# Tuning a nanobody against an actinomycete polyketide cyclase

The site on this polyketide cyclase from Actinomycetes is chemically mixed. A strand presents acidic and basic side chains close together, a neighbouring helical patch offers proline and leucine, and an arginine-bearing helix leads into the C-terminal tail. A binder has to accommodate charge, backbone polarity and nonpolar surface within one footprint.

Target sequence: MDPNHYRFRGVWRLAAPAPEVFAALEDVQSYPLWWPEIREVRQTGEESGEVVVRALLPYRLVIGLESRRRDPAAGVLEAAMWGDLDGWSRFTVTPDGRGSRVLFEEDTRPGKALLRRLALPLHPVFRANHAVMMRRGRRGLAGYLGIS

Starting nanobody (VHH): QVQLQESGGGLVQAGGSLRLSCAASGHGSSISPMGWFRQAPGKEREFVGAINMESGKTSYADSVKDRFTISRDNAKNTVYLEMNNLKPEDTAVYYCAALASRLESPSTILYKLYWGQGTQVTVSS

Predicted structure:
């Protein structure tokens, strides 16, 4: 087992209809408005960009993203990730009654540059920070969406 | 760089009304959406509402729906928050926020949220 291999999985339940949730998640450029840990988004191509994420310590993670799958019929948004984190992430949005269910999946490793910058093993801190980030993201998205 | 100037905060009695304004300025930036957040003492900052500056479509937190109205004046790059039937629970520092985009290079567009300094709203019973 590689202790630097992070796998995350979570479910968000949202009151908004699935197409509205999918559209909000597809619009990565708007994430800084509702997702506090997403500080900056750079669009570098039609299907590629870079996000700056604030970690628990006074570090900023710089993560390249490239779309691997954008499938509104299946409700899937999947991106390759590289840079401070290497791997992939995926949202799967499905109807759930009058609302929506969002399955979030992530499979990442810290890049070499990030490991070099960290003076201490902070693996439990990264897991805790990710949990807080996902809770705040769900809450922010719910507030943003519950209104259209 | 985008700058946000808030105005209109103050002290008001419960049941009263108040109107906040936020003017955005900045060179070479496309500014949309704009919105309002608030932070009460000892609490995390929370979303109040936002407006798409191009379409006029609005969104609101459930706690303020039907009492607060967001509007815009695109000629002035200004967003307004009309707060009616105010309650003591609405007491907070209100922050204007704006998502802005600008070209960093011919091939790179930066999107970033900018914040005002905040304006105090106090609702007395």
């Amino acid at each position: 087992m590689d202790p630097n291999h992070y796998r995350f999985r979570g479910v968000w339940r949202l009151a908004a209809p699935a197409p509205e949730v999918f559209a909000a998640l597809e619009d990565v450029q708007s994430y800084p408005l509702w997702w506090p840990e997403i500080r900056e988004v750079r669009q570098t191509g039609e299907e590629s960009g870079e996000v700056v994420v604030r970690a628990l310590l006074p570090y900023r993670l710089v993560i390249g993203l490239e779309s691997r799958r954008r499938d509104p019929a299946a409700g899937v948004l999947e991106a390759a990730m590289w840079g401070d984190l290497d791997g992939w992430s995926r949202f799967t949005v499905t109807p759930d009654g009058r609302g929506s269910r969002v399955l979030f999946e992530e499979d990442t490793r810290p890049g070499k540059a990030l490991l070099r910058r960290l003076a201490l093993p902070l693996h439990p801190v990264f897991r805790a920070n990710h949990a807080v980030m996902m809770r705040r993201g769900r809450r922010g998205l719910a507030g943003y969406l519950g209104i259209s | 760089q985008v700058q946000l100037q808030e105005s209109g905060g103050g002290l008001v009695q419960a049941g009263g009304s108040l109107r906040l304004s936020c003017a955005a300025s900045g060179h070479g930036s496309s500014i949309s959406p704009m919105g309002w957040f608030r932070q009460a003492p000892g609490k995390e900052r929370e979303f109040v509402g936002a407006i798409n500056m191009e379409s006029g479509k609005t969104s609101y937190a459930d706690s303020v729906k039907d009492r607060f109205t967001i509007s815009r004046d695109n000629a002035k790059n200004t967003v307004y928050l009309e707060m009616n039937n105010l309650k003591p629970e609405d007491t907070a520092v209100y922050y204007c926020a704006a998502l802005a985009s600008r070209l960093e290079s011919p091939s790179t567009i930066l999107y970033k949220l900018y914040w005002g300094q905040g304006t105090q709203v106090t609702v007395s019973s």

All structures and outcomes here are computed predictions that no measurement has verified. Numbering is sequential along each chain, with no antibody scheme, and residues belong to the binder unless marked as the target's.

At the start, CDR3 runs along the target strand, where I109 and Y111 form backbone hydrogen bonds with target Q43 and V41. L99 and L113 cover the helical patch, and framework E44 pairs with target R136 and R139. Each variant is built on and compared with the reference, the best design so far.

## 1. K57→D and Y111→W

K57 in CDR2 grazes target S148. Y111 in CDR3 rests on target Q29 and hydrogen-bonds to target Q43, besides its backbone pairing. Scored against the target, the variant shows a predicted loss in affinity, and the starting design remains the reference.

W111 keeps the packing and backbone pairing but loses the bond to target Q43, while D57 has no lasting contact. The bulkier ring without a hydroxyl may fit less well, though the charge reversal at 57 could also contribute.

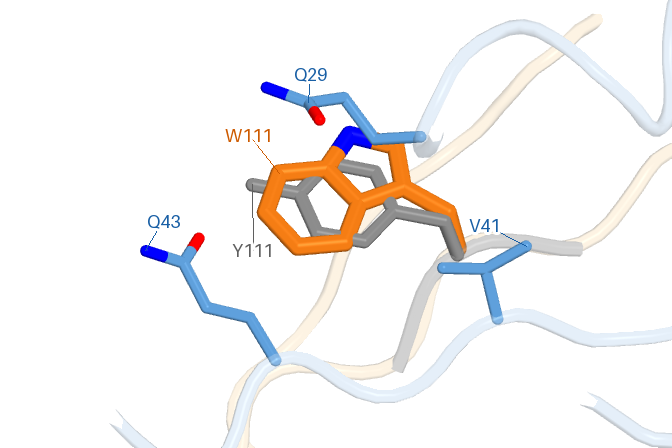
Y111→W beside target Q29, V41 and Q43, with the old side chain gray, the new one orange and target residues blue. These views use one predicted model apiece and draw its polar contacts as dashes; the description keeps to bonds found in a majority of the models.

## 2. T58→M and S59→Y

In CDR2, S59 sits against target I147, which T58 only brushes. The variant is predicted to bind less strongly than the reference and is set aside.

M58 makes no steady contact, and Y59 leaves target I147 for a glancing touch on target Y144. Framework D62 gains a hydrogen bond to target S148, which apparently does not offset the poorer fit against the tail.

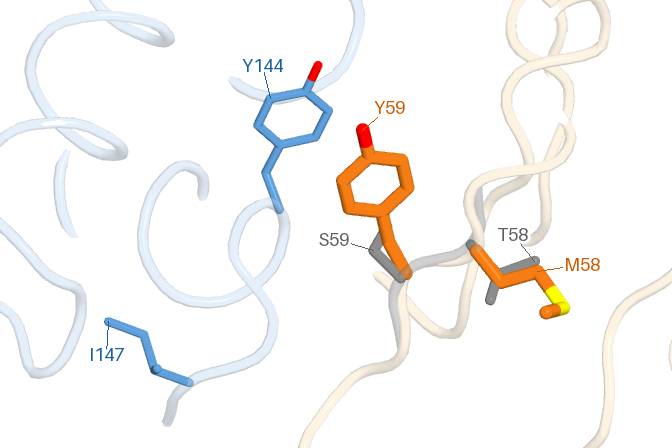
S59→Y and T58→M with target Y144 and I147.

## 3. I31→Y, M53→W and S107→G

I31 in CDR1 and M53 in CDR2 have no stable target contact, and S107 in CDR3 skims target Q43 and T44. The binder bearing these mutations is predicted to stick better than the reference, and takes its place.

The new residues engage the target no more than the old ones, although S55 gains a hydrogen bond to the backbone of target I147. An indirect effect on loop shape is plausible, but no single mutation can be credited.

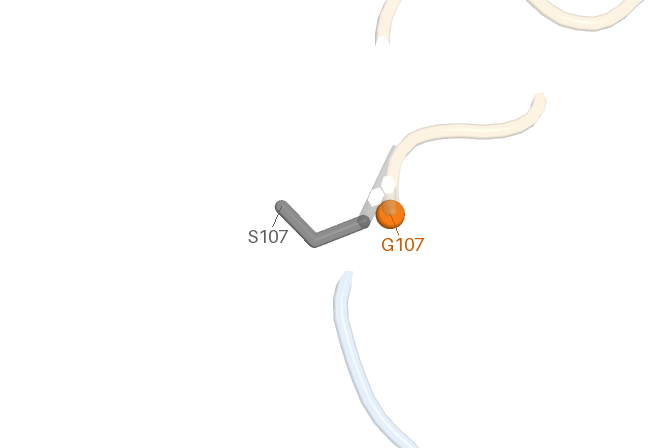
S107→G, with no target residue near enough to be drawn.

## 4. T58→A and L113→F

T58 lightly touches target G146 and I147, and L113 in CDR3 lies on target P32 and L33. With these mutations, binding would probably be compromised, so the reference stands.

F113 keeps the same partners, while A58 loses contact. Around target I147, F47 gains packing, but P33 and N52 lose theirs, and N52 also gives up its hydrogen bond. The cost may come from this rearrangement or from the larger ring at 113.

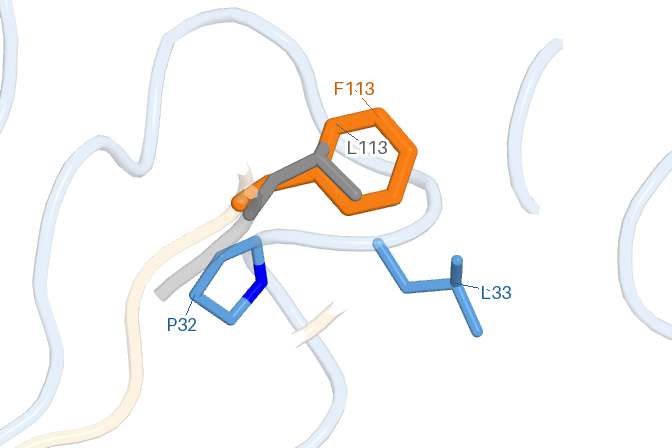
L113→F with target P32 and L33.

## 5. N52→V and L99→N

N52 in CDR2 leans on target I147 and hydrogen-bonds to its backbone. L99 in CDR3 covers target S30 and L33. The predicted outcome for binding is a large decline, and neither mutation is kept.

The variant cannot be placed reliably on the target, so its contacts are unknown. Valine cannot make a side-chain hydrogen bond, and asparagine puts a polar amide where leucine met a largely nonpolar patch. Either could be responsible.

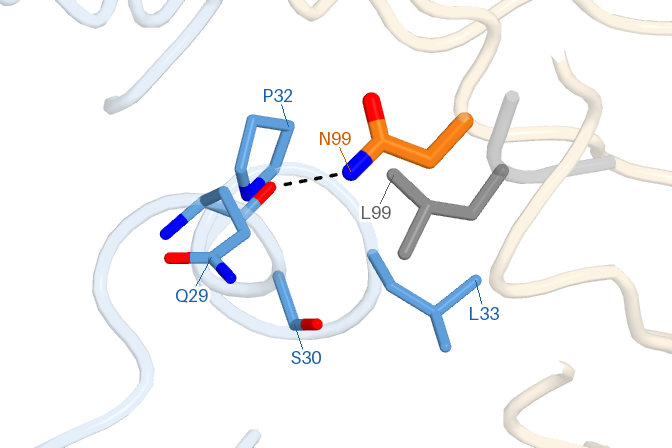
L99→N with target Q29, S30, P32 and L33.

## 6. K112→E and L113→S

In CDR3, K112 forms a salt bridge with target E40, and L113 contacts target P32 and L33. For this variant, the predicted affinity holds roughly steady, and the reference is unchanged.

E112 now lies against the like-charged target E40. S113 keeps both partners and adds a hydrogen bond to the backbone of target P32. Elsewhere, E44 gains a salt bridge to target R139 and F47 a backbone bond to target G143, while N52 and S55 release target I147. Gains and losses may cancel.

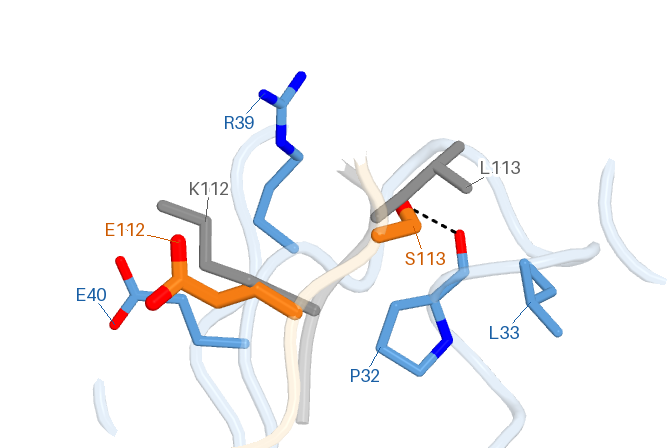
L113→S and K112→E with target P32, L33, R39 and E40.

## 7. L99→P and Y111→R

L99 meets target S30 and L33, while Y111 engages target Q29, V41 and Q43. Scored against the target, this variant gives a large computed loss in affinity and is dropped.

No dependable bound arrangement emerges. Proline restricts the backbone, and arginine replaces an aromatic ring with a flexible cation, so either might disturb how CDR3 spans the helical patch and strand.

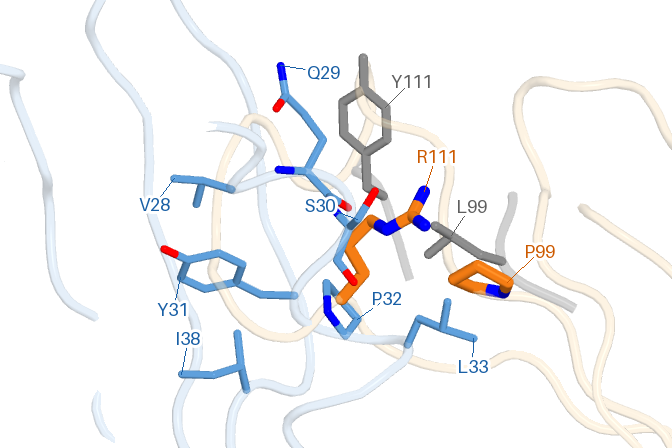
Y111→R and L99→P laid onto the earlier design's pose, near target residues including Q29, S30, P32 and L33.

## 8. A50→L, E104→Q and I109→L

A50 in CDR2 just reaches target I147. In CDR3, E104 lies against target R42 in a salt bridge, and I109 pairs with the backbone of target Q43. The variant is predicted to bind far less strongly than the reference, which stays.

Its position on the target is uncertain. Glutamine lacks the charge for the salt bridge, and leucine at 50 may crowd the interface. I109→L could in principle preserve a backbone bond, but its effect is not isolated.

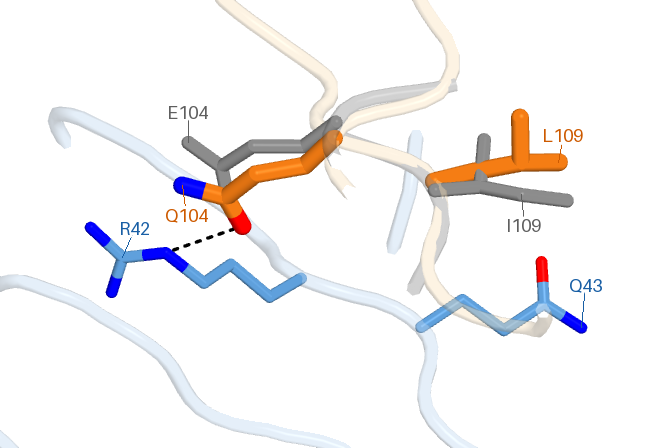
I109→L and E104→Q with target R42 and Q43.

## 9. E104→Y, I109→S and L110→W

E104 and I109 hold target R42 and Q43 respectively, and L110 lies across target E40 and R42. The binder bearing these CDR3 mutations is expected to stick far worse than the reference and is not kept.

There is no trustworthy pose to inspect. As in variant 8, the acid facing target R42 is gone and I109 is replaced, so either may matter. Tryptophan could also be too bulky against the strand.

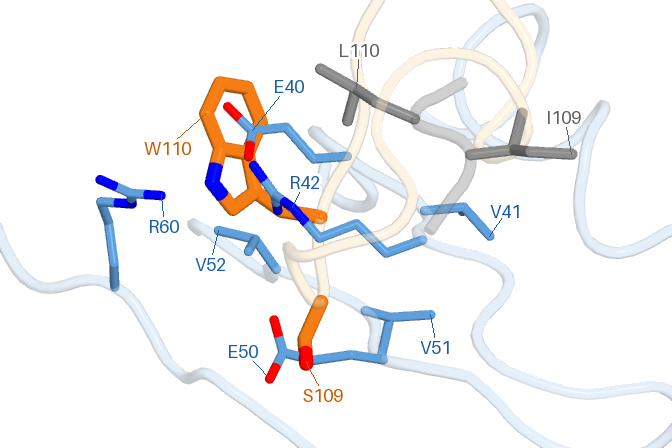
L110→W and I109→S laid onto the earlier design's pose, near target residues including E40, V41 and R42.

## 10. P33→H and K57→V

P33 in CDR1 touches target L33 and I147, and K57 now also rests on target I147. With these mutations, binding would probably be improved, and the variant becomes the reference.

H33 keeps target L33, while V57 has no steady partner, and N52 and S55 let go of target I147. In the framework, E44 gains a salt bridge with target R139, and F47 settles on target G143 and Y144. Trading contacts on the tail for contacts on the helix may be favorable because a helix is usually better ordered.

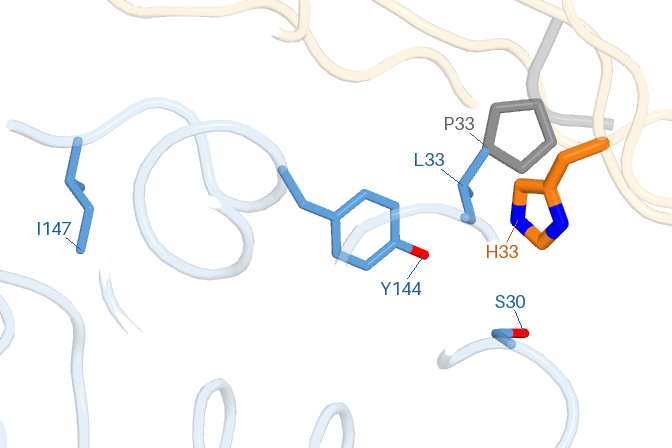
P33→H with target S30, L33, Y144 and I147.

## 11. S55→T and S101→A

Neither S55 in CDR2 nor S101 in CDR3 has a lasting target contact in this reference. The predicted outcome for binding is essentially no change, and both serines stay.

T55 and A101 are equally unengaged, as might be expected of conservative changes off the contact surface.

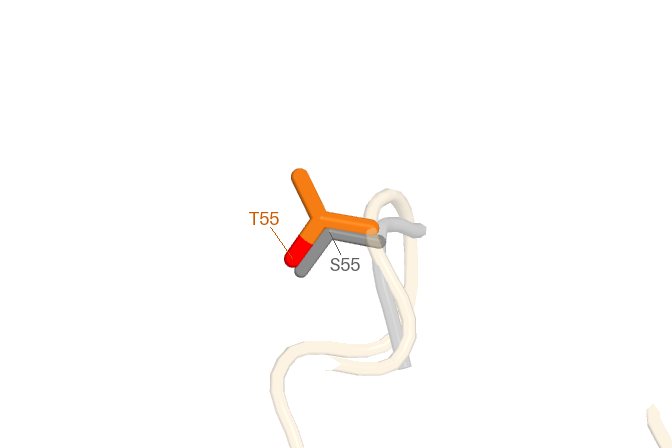
S55→T, with no target residue close enough to show.

## 12. L99→Q, T108→Y and I109→N

L99 now sits on target S30 and P32. Further along CDR3, T108 leans on target R42, and I109 pairs with target Q43. For this variant, the predicted affinity declines sharply, and the reference holds.

The complex is too uncertain to assign contacts. As in variants 5 and 7, a large loss accompanies replacement of L99. This suggests that the patch needs leucine's nonpolar bulk, although other mutations are present each time.

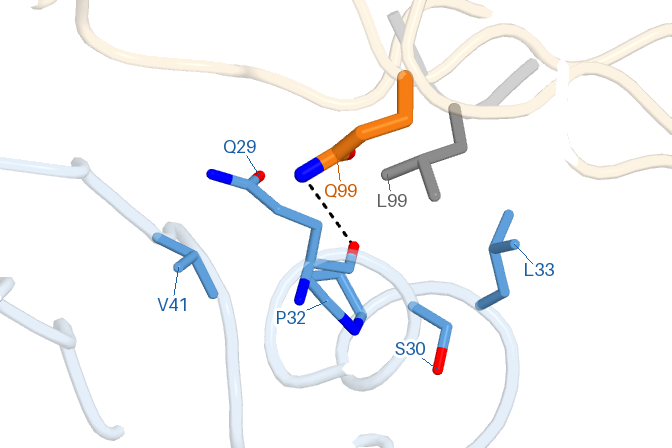
L99→Q with target Q29, S30, P32, L33 and V41.

## 13. S32→V and L103→R

S32 in CDR1 brushes target S30, and L103 in CDR3 has no stable contact. Scored against the target, the variant shows a predicted gain in affinity and becomes the reference.

Neither V32 nor R103 touches the target steadily, so the contacts do not explain the gain.

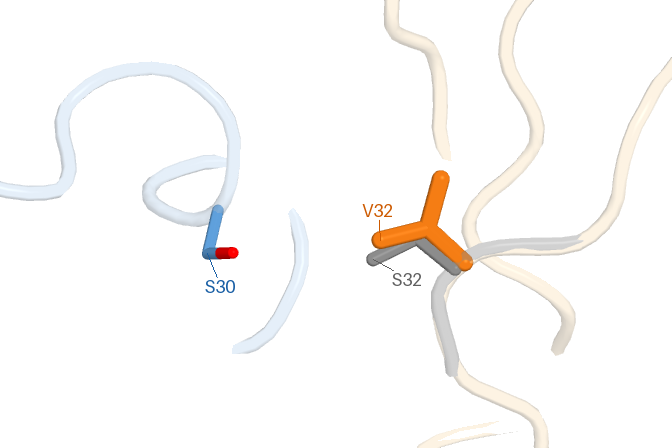
S32→V with target S30.

## 14. A50→K and Y111→Q

A50 now grazes target L33. Y111 rests on target Q29 and pairs with the backbone of target V41, but no longer bonds to target Q43. The variant is predicted to bind far less strongly than the reference and is discarded.

Q111 keeps the tyrosine's contacts, and K50 presses against target L33 and Y144. L99 loses target P32, and framework K65 loses its hydrogen bond to the backbone of target G146. A long, charged residue at 50 may displace its neighbours, which would fit the crowding suspected in variant 8. Losing the ring at 111 may also cost.

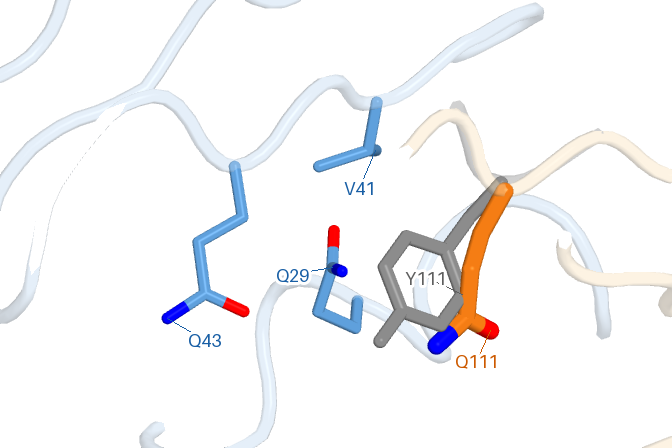
Y111→Q with target Q29, V41 and Q43.

## 15. T108→N, L110→V and K112→E

T108 contacts target R42, L110 spans target E40 and R42, and K112 forms its salt bridge with target E40. The binder bearing these CDR3 mutations is predicted to stick worse than the reference, which is retained.

N108 only skims the strand, V110 no longer reaches target E40, and E112 brings a like charge beside that acid. E104 also loses its packing on target R42, as does D62 on target I147. Since variant 6 carries K112→E without a net loss, thinner packing along the strand probably contributes here.

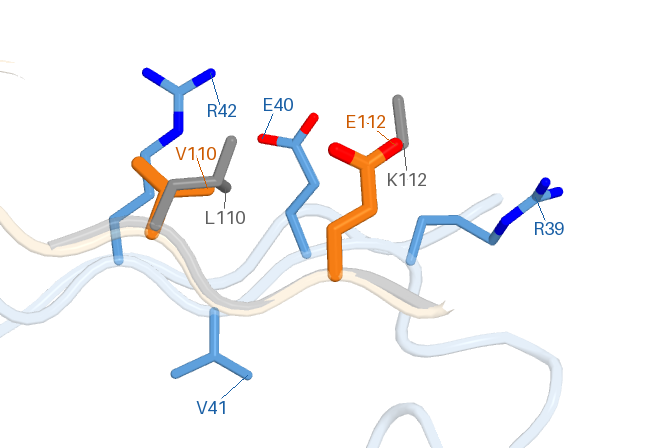
L110→V and K112→E with target R39, E40, V41 and R42.

## The final design and what the target favors

The best design is variant 13, which carries I31→Y, S32→V, P33→H, M53→W, K57→V, L103→R and S107→G. It is predicted to bind far better than the start, and its interface is modelled with confidence.

Final sequence: QVQLQESGGGLVQAGGSLRLSCAASGHGSSYVHMGWFRQAPGKEREFVGAINWESGVTSYADSVKDRFTISRDNAKNTVYLEMNNLKPEDTAVYYCAALASRRESPGTILYKLYWGQGTQVTVSS

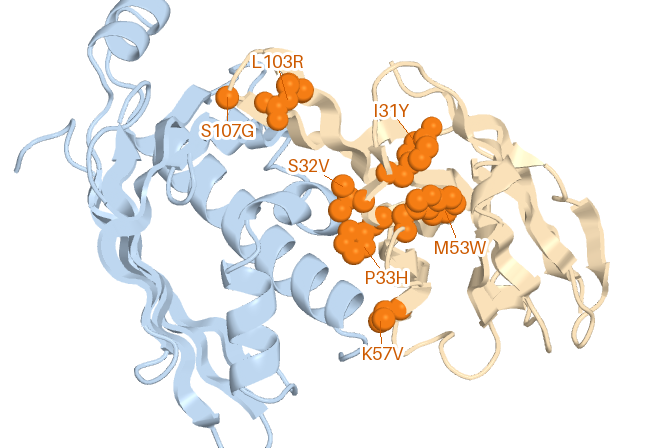
The final complex, with the target pale blue, the binder pale orange and side chains that differ from the start as orange spheres.

Along the target strand, the predictions favor keeping CDR3's backbone pairing through I109 and Y111, with tyrosine's ring against target Q29. They favor an acid at 104 for target R42, supported by threonine at 108 and leucine at 110. Lysine at 112 complements target E40, though it appears less essential.

On the helical patch around target P32 and L33, they favor leucine at 99, joined by H33, F37 and L113, the last of which may also accept serine. On the target's C-terminal helix, they favor an acid at 44 for target R136 and R139, and an aromatic ring at 47 for target G143 and Y144. Contacts with the tail, finally made by D62 and K65, seem exchangeable.

The predictions disfavor polar residues or proline at 99, large residues at 50, loss of the acid at 104, and reshaping of 58–59 or 108–111. Each of these is inferred from mutations made in combination. The predicted gains come mostly from changes at the rim of the interface that leave the central CDR3 side chains intact.